# A minibinder against an XRE family regulator from Bifidobacterium pseudolongum

The binder covered two helical stretches and their connecting loop on an XRE family transcriptional regulator from *Bifidobacterium pseudolongum*, a surface of aromatic, basic and small polar side chains.

Target sequence: MSKPTQLSETEKGVRDFIRAQMGLHGENGFSLSKKTGRSYTYTRERVEGLRAWTIADVDTLSALWGIPVLEFFSQAVKLR

Starting binder, 80 residues: GPKVTLQPEEGDTDKLEGENFTAIMDLFEENGKVKAKLTLKKGKKPSKEDIEEIRKLMKEQMPDISDEVHEEAIEELLNQ

Co-folded model of the target and the binder:
């Protein structure tokens, strides 16, 4: 039985930025999972905030959406 | 468009964990349509109760995947 992890404020900002970018790009959890190579479950848990996106995940999404990593985090922090 | 090179570790697996079963689920796209394939442990046939639990779990854990996809996967599982 897996329990949700409490996200830090910065981790919540990252989640919220990713959700915003998903909306902008027309992605849902399934389509994003296929583009990142992670399972649907892995992706859904992070989109919903039950688990934190890792830094490696941010690298992948940065490359996917063409957003430099520093800008990615700068925008995420503003959403906190 | 995104220019993502996926990283090699594809160890993630989608699973449905029921009271008396574990099912592996493969989610994929075929001709623009989402499809799912369920696999149970060797030699196990799901009970009616297992099938109802599978439906519940798919709806709860996979909100981006339509009920039609869920039912097609269940039908294929039952026809093995």
């Amino acid at each position: 039985m897996s329990k949700p992890t409490q996200l830090s404020e910065t981790e919540k900002g990252v989640r919220d930025f990713i959700r915003a970018q998903m909306g902008l790009h027309g992605e849902n959890g399934f389509s994003l999972s296929k583009k990142t190579g992670r399972s649907y479950t892995y992706t859904r848990e992070r989109v919903e905030g039950l688990r934190a996106w890792t830094i490696a995940d941010v690298d992948t999404l940065s490359a996917l959406w063409g957003i430099p990593v520093l800008e990615f985090f700068s925008q995420a922090v503003k959403l906190r | 468009g995104p220019k993502v090179t996926l990283q090699p570790e594809e160890g993630d697996t989608d699973k449905l964990e029921g009271e008396n079963f574990t099912a592996i689920m493969d989610l994929f796209e075929e001709n623009g349509k989402v499809k799912a394939k369920l696999t149970l442990k060797k030699g196990k046939k799901p009970s009616k109760e297992d099938i109802e639990e599978i439906r519940k779990l798919m709806k709860e854990q996979m909100p981006d995947i339509s009920d039609e996809v869920h039912e097609e996967a269940i039908e294929e599982l039952l026809n093995q």

All structures were predicted, and every outcome came from comparing computed interfaces, with nothing measured. Each design was made from the best one so far, called the parent.

## The target's connecting loop and Y40

The first design was L6S+D12L. Binder L6 had no lasting target contact, while the loop residue D12 formed a salt bridge with target R38 and a hydrogen bond to the S39 backbone. It came out behind in the prediction. L12 only grazed the target loop, so losing the aspartate's polar contacts was a plausible cause, though L6S may have contributed.

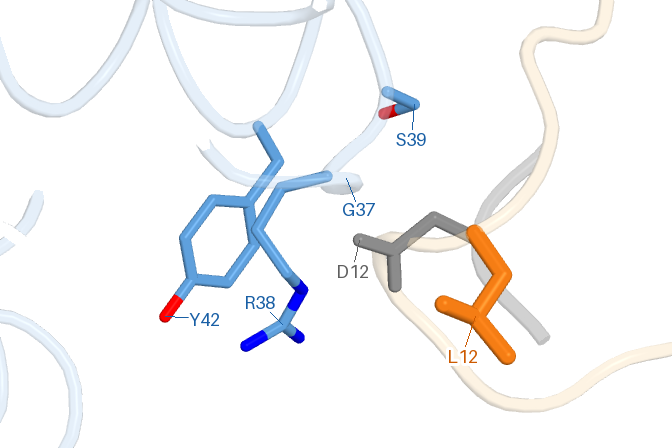
D12L beside target G37, R38 and S39, with the old side chain gray, the new one orange and target residues blue. The close-ups each come from a single predicted structure, whose polar contacts are dashed; the discussion ignores those that don't recur across predictions.

P63E+D64P changed another binder loop. P63 had rested on target R44, while D64 hydrogen-bonded to G29 and Y40 and paired with R44. The prediction put this design ahead, and it became the parent. P64 lay against Y40, which E63 only brushed. The binder also shifted, bringing its P8 onto target T41 and Y42 and moving the D12 salt bridge to K34. The gain may have come from this new seating.

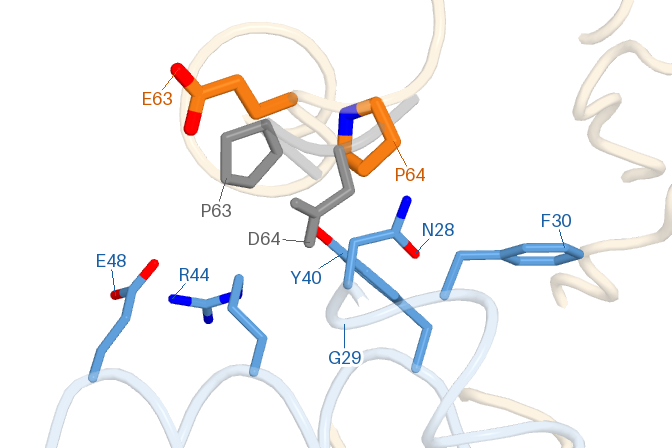
P63E+D64P near target G29, F30, Y40 and R44.

## Around target T41, R44 and F30

In D14W+Q61A, the binder gave up a strand aspartate hydrogen-bonded to target S39 and T41, and a helix glutamine hydrogen-bonded to R44. The design fell far behind, with no reliable placement on the target. Neither new side chain could accept hydrogen bonds, a possible reason.

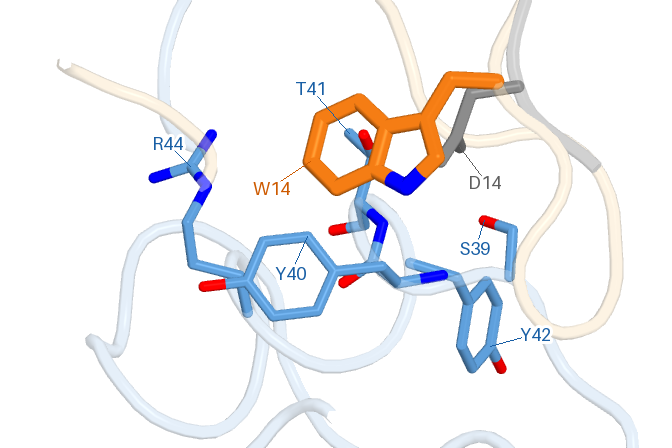
D14W laid onto the parent's pose, near target S39, Y40 and T41.

D14W+A23L paired the same replacement of the S39 and T41 partner with an edit at binder A23, a strand residue without steady target contact. This too finished far behind, its pose uncertain. The shared tryptophan was the likely culprit, being bulky for a small polar site, but it was never tried alone.

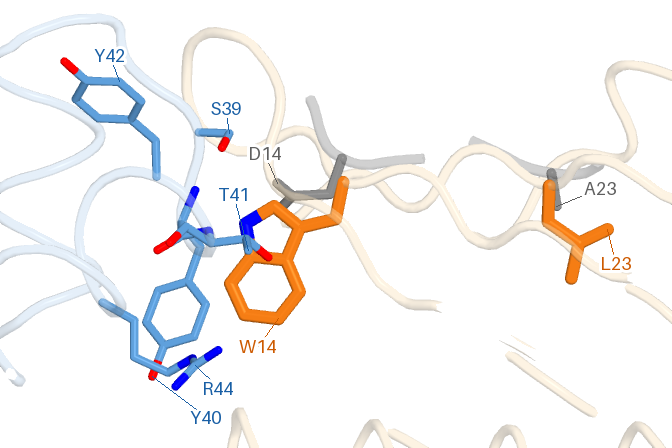
D14W+A23L laid onto the parent's pose, with target S39, T41 and Y42.

E29R+E63Q replaced two binder glutamates: E29 lay on target F30, and E63 lightly touched Y40. The prediction left it far behind and gave no dependable complex. The move toward positive charge may have suited this basic patch poorly.

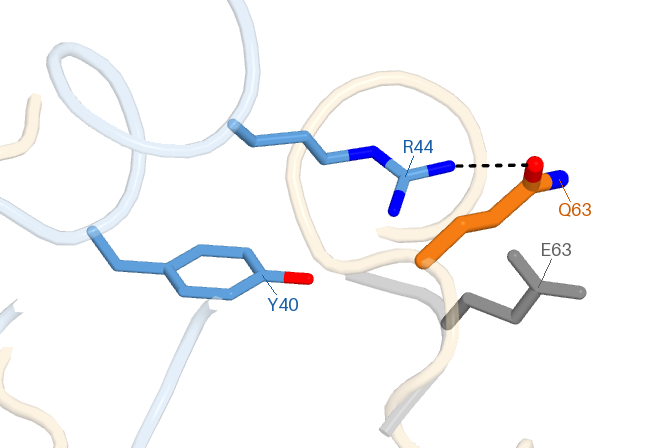
E63Q beside target Y40 and R44.

T5P+E29D+P64K altered binder residues that had brushed target M1, rested on F30 and leaned on Y40, respectively. It came out far behind and could not be placed with confidence. Proline may have disrupted the first strand, or the shorter aspartate and added lysine may have fitted badly.

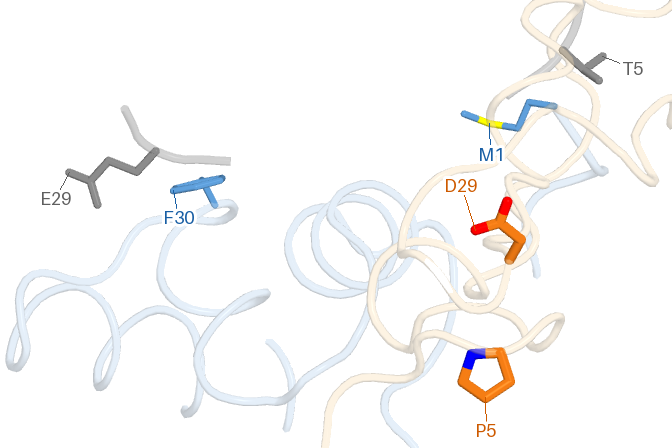
T5P+E29D laid onto the parent's pose, with target M1 and F30.

## From target F30 across the loop to Y42

Before D12Q+F28Y, binder D12 held a salt bridge with target K34, and binder F28 scarcely reached F30. This design came out ahead, and both edits were carried forward. Q12 hydrogen-bonded to the backbone of target S33 and K34 and lay along K34, G37 and R38, while Y28 stayed marginal. The longer amide, able to donate hydrogen bonds at the helix end, seemed the likelier contributor.

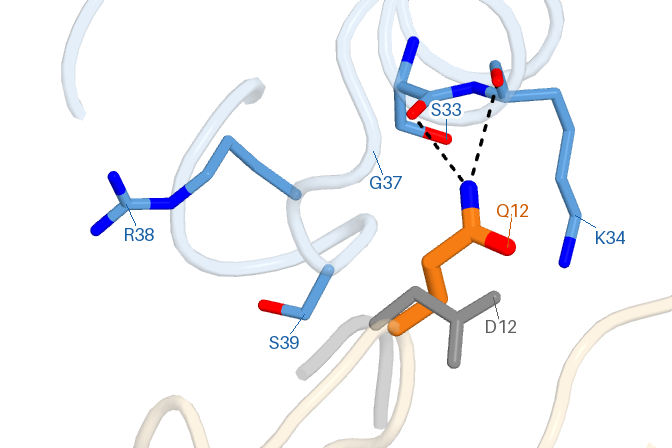
D12Q among target S33, K34, G37 and R38.

P8D+D14N changed the binder proline lying on target T41 and Y42 and the aspartate bonded to S39 and T41. It landed far behind, without a trustworthy pose. Asparagine kept the size of D14 but lost its charge, while D8 put a charge at a packing contact. Either could have hurt.

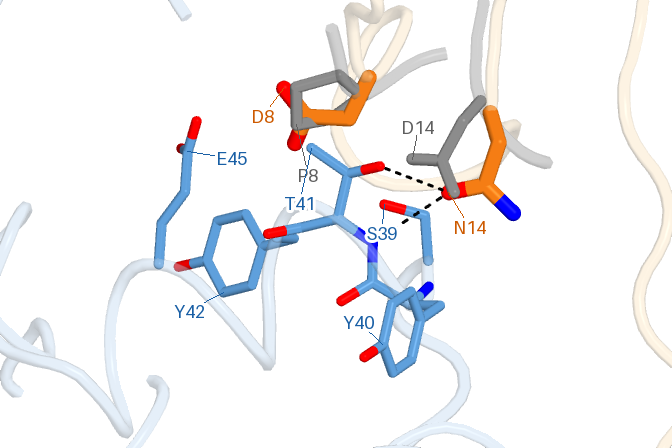
P8D+D14N near target S39, T41, Y42 and E45.

D14Q+E29W+Q61E edited the binder's contacts with target S39 and T41, with F30, and with R44, respectively. The prediction placed it far behind and left its geometry unresolved. Losing D14 was again a suspect, although the edits could not be separated.

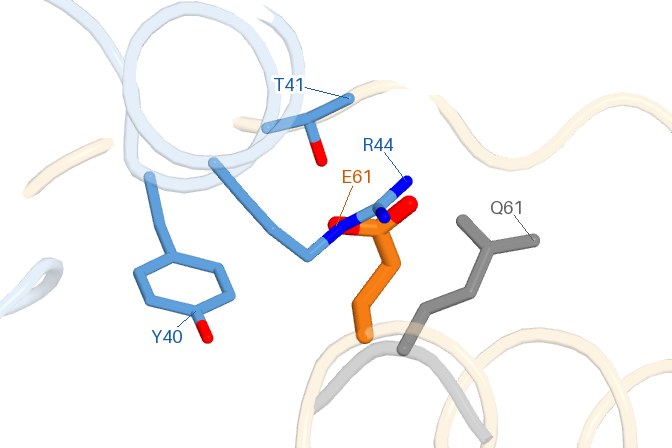
Q61E laid onto the parent's pose, beside target Y40, T41 and R44.

Next came Q12E+L27M+E29D. Binder Q12 had followed the target loop, L27 sat against F30 and Y40 with a backbone hydrogen bond to K34, and E29 lay on F30. The design trailed far behind, with no reliable contacts to inspect. Glutamate's inability to donate hydrogen bonds may have mattered, as may altered packing around F30.

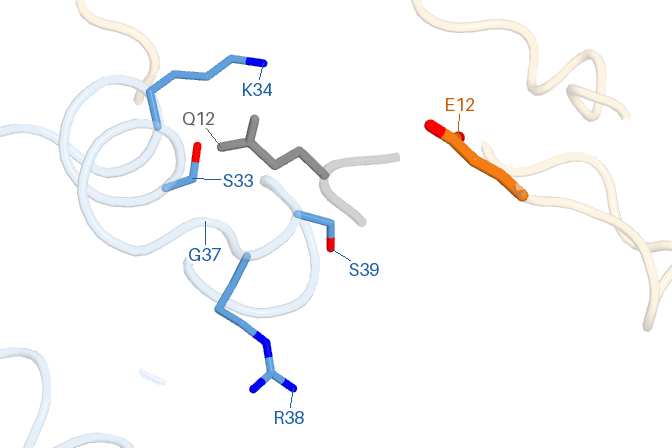
Q12E laid onto the parent's pose, near target S33, K34 and R38.

P8A+V34S trimmed two binder strand residues, P8 against target T41 and Y42 and V34 against F30. It came out far behind in the prediction. A8 kept the proline's partners, but S34 hardly reached F30, and binder Q12 lost much of its hold on the loop. Reduced nonpolar cover on F30 was a reasonable explanation, though proline's rigidity may also have counted.

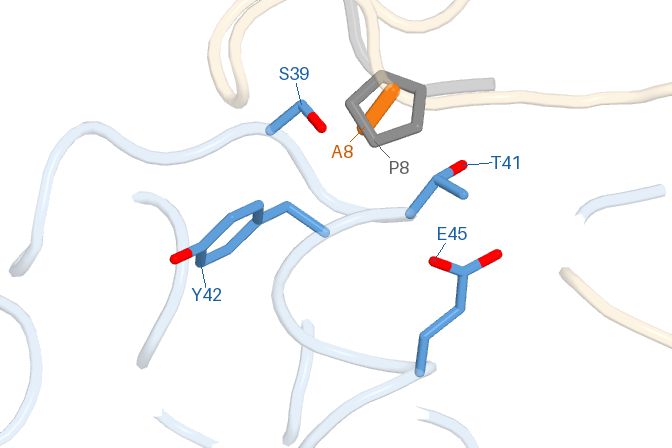
P8A beside target T41 and Y42.

D14E+E63D kept both binder charges, lengthening the partner of target S39 and T41 and shortening the residue that grazed Y40. The result was far behind, with no well-defined placement. If position 14 was responsible, charge alone was insufficient there and reach mattered too.

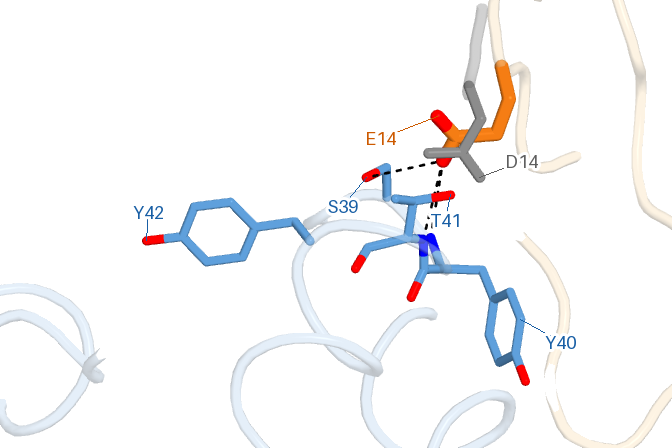
D14E near target S39, Y40 and T41.

Q12R+D26Y replaced the binder glutamine bonded to the target S33 and K34 backbone, along with a strand aspartate that skimmed K34. The prediction set it far behind and offered no firm pose. Adding a positive charge and removing a negative one near K34 and R38 may have caused repulsion.

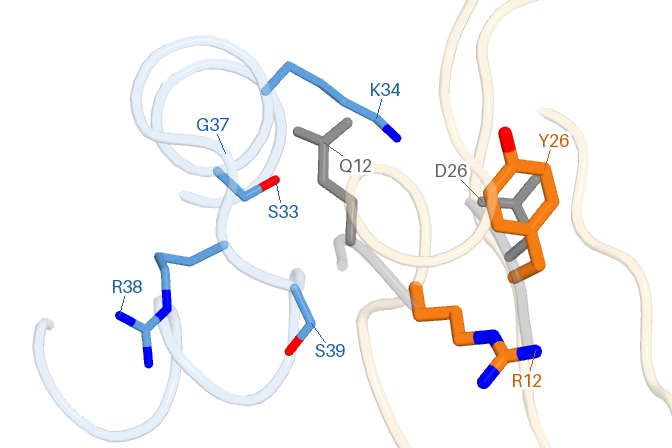
Q12R+D26Y laid onto the parent's pose, with target S33, K34 and R38.

Q12L+D14L put leucines where the binder had hydrogen-bonded to target S33 and K34 and to S39 and T41. This design ended far behind, its position on the target unclear. Leucine side chains could form none of those bonds, which probably explained the drop.

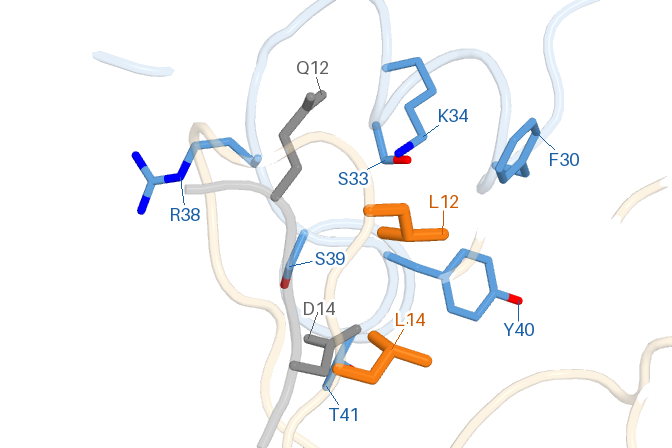
Q12L+D14L laid onto the parent's pose, near target S33, K34, S39 and T41.

## Target R44 and the interface rim

In the parent of Q7K+Q61E+P64D, binder Q7 brushed target M1, S2 and T41, Q61 hydrogen-bonded to R44, and P64 rested on F30 and Y40. The design moved ahead in the prediction and became the new parent. E61 formed a salt bridge with R44, the restored D64 hydrogen-bonded to Y40, and binder I65 settled against that ring. K7 remained peripheral. Charge pairing and the tyrosine hydrogen bond probably helped, though no edit was isolated.

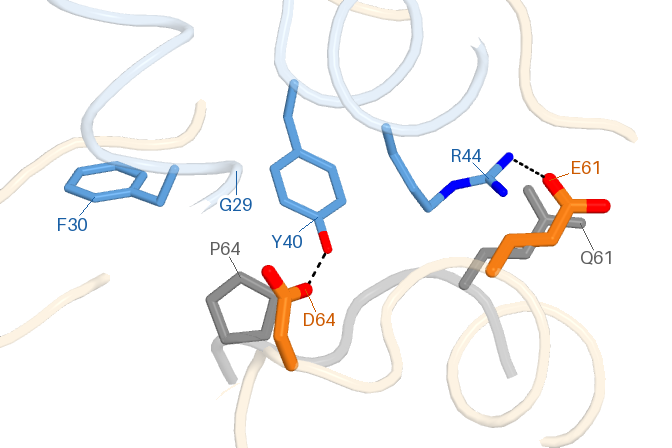
Q61E+P64D beside target F30, Y40 and R44.

K7S+Q12N shortened binder K7, which grazed target T41, and Q12, now hydrogen-bonded to K34 and lying against G37 and R38. It came out about level, and the parent was kept. N12 bonded to the G37 backbone, while binder E63 took over the R44 salt bridge from E61. The new contacts may have offset those lost.

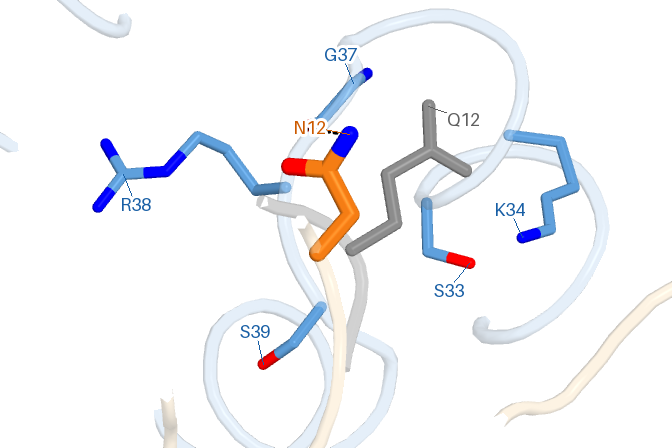
Q12N among target K34, G37 and R38.

## The whole interface

The best design came from the Q7K+Q61E+P64D step and stood far ahead of the start, with a confidently predicted interface. Its net edits were Q7K+D12Q+F28Y+Q61E+P63E, position 64 having returned to aspartate.

Final sequence: GPKVTLKPEEGQTDKLEGENFTAIMDLYEENGKVKAKLTLKKGKKPSKEDIEEIRKLMKEEMEDISDEVHEEAIEELLNQ

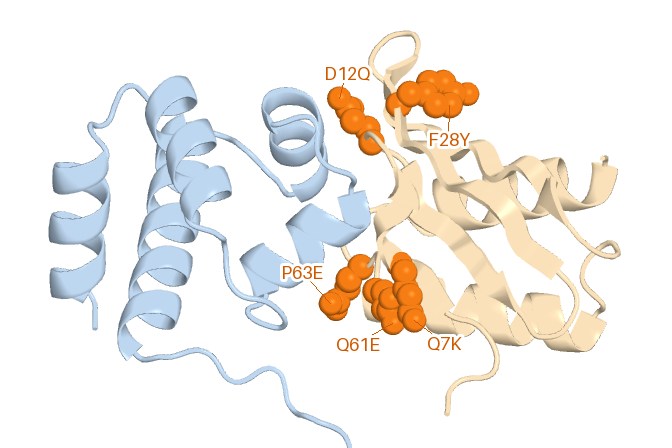
The final complex, with the target pale blue, the binder pale orange and side chains that differ from the start as orange spheres.

The predictions favored nonpolar cover for the target's aromatic rings: binder L27 and V34 on F30, joined by E29; binder L27, M62 and I65 on Y40; and binder P8 on Y42. Around these, they favored aspartate at binder position 14 for target S39 and T41, a neutral amide at 12 for the loop, and an acid at 61 or 63 for R44. Aspartate and proline at 64 each served against Y40 in designs that came out ahead.

Every design that replaced D14 or E29 fell far behind, though always with other edits present. With the same caveat, the predictions argued against leucine, glutamate or arginine at binder position 12, a small polar residue at 34, and a shift toward positive charge facing this basic surface.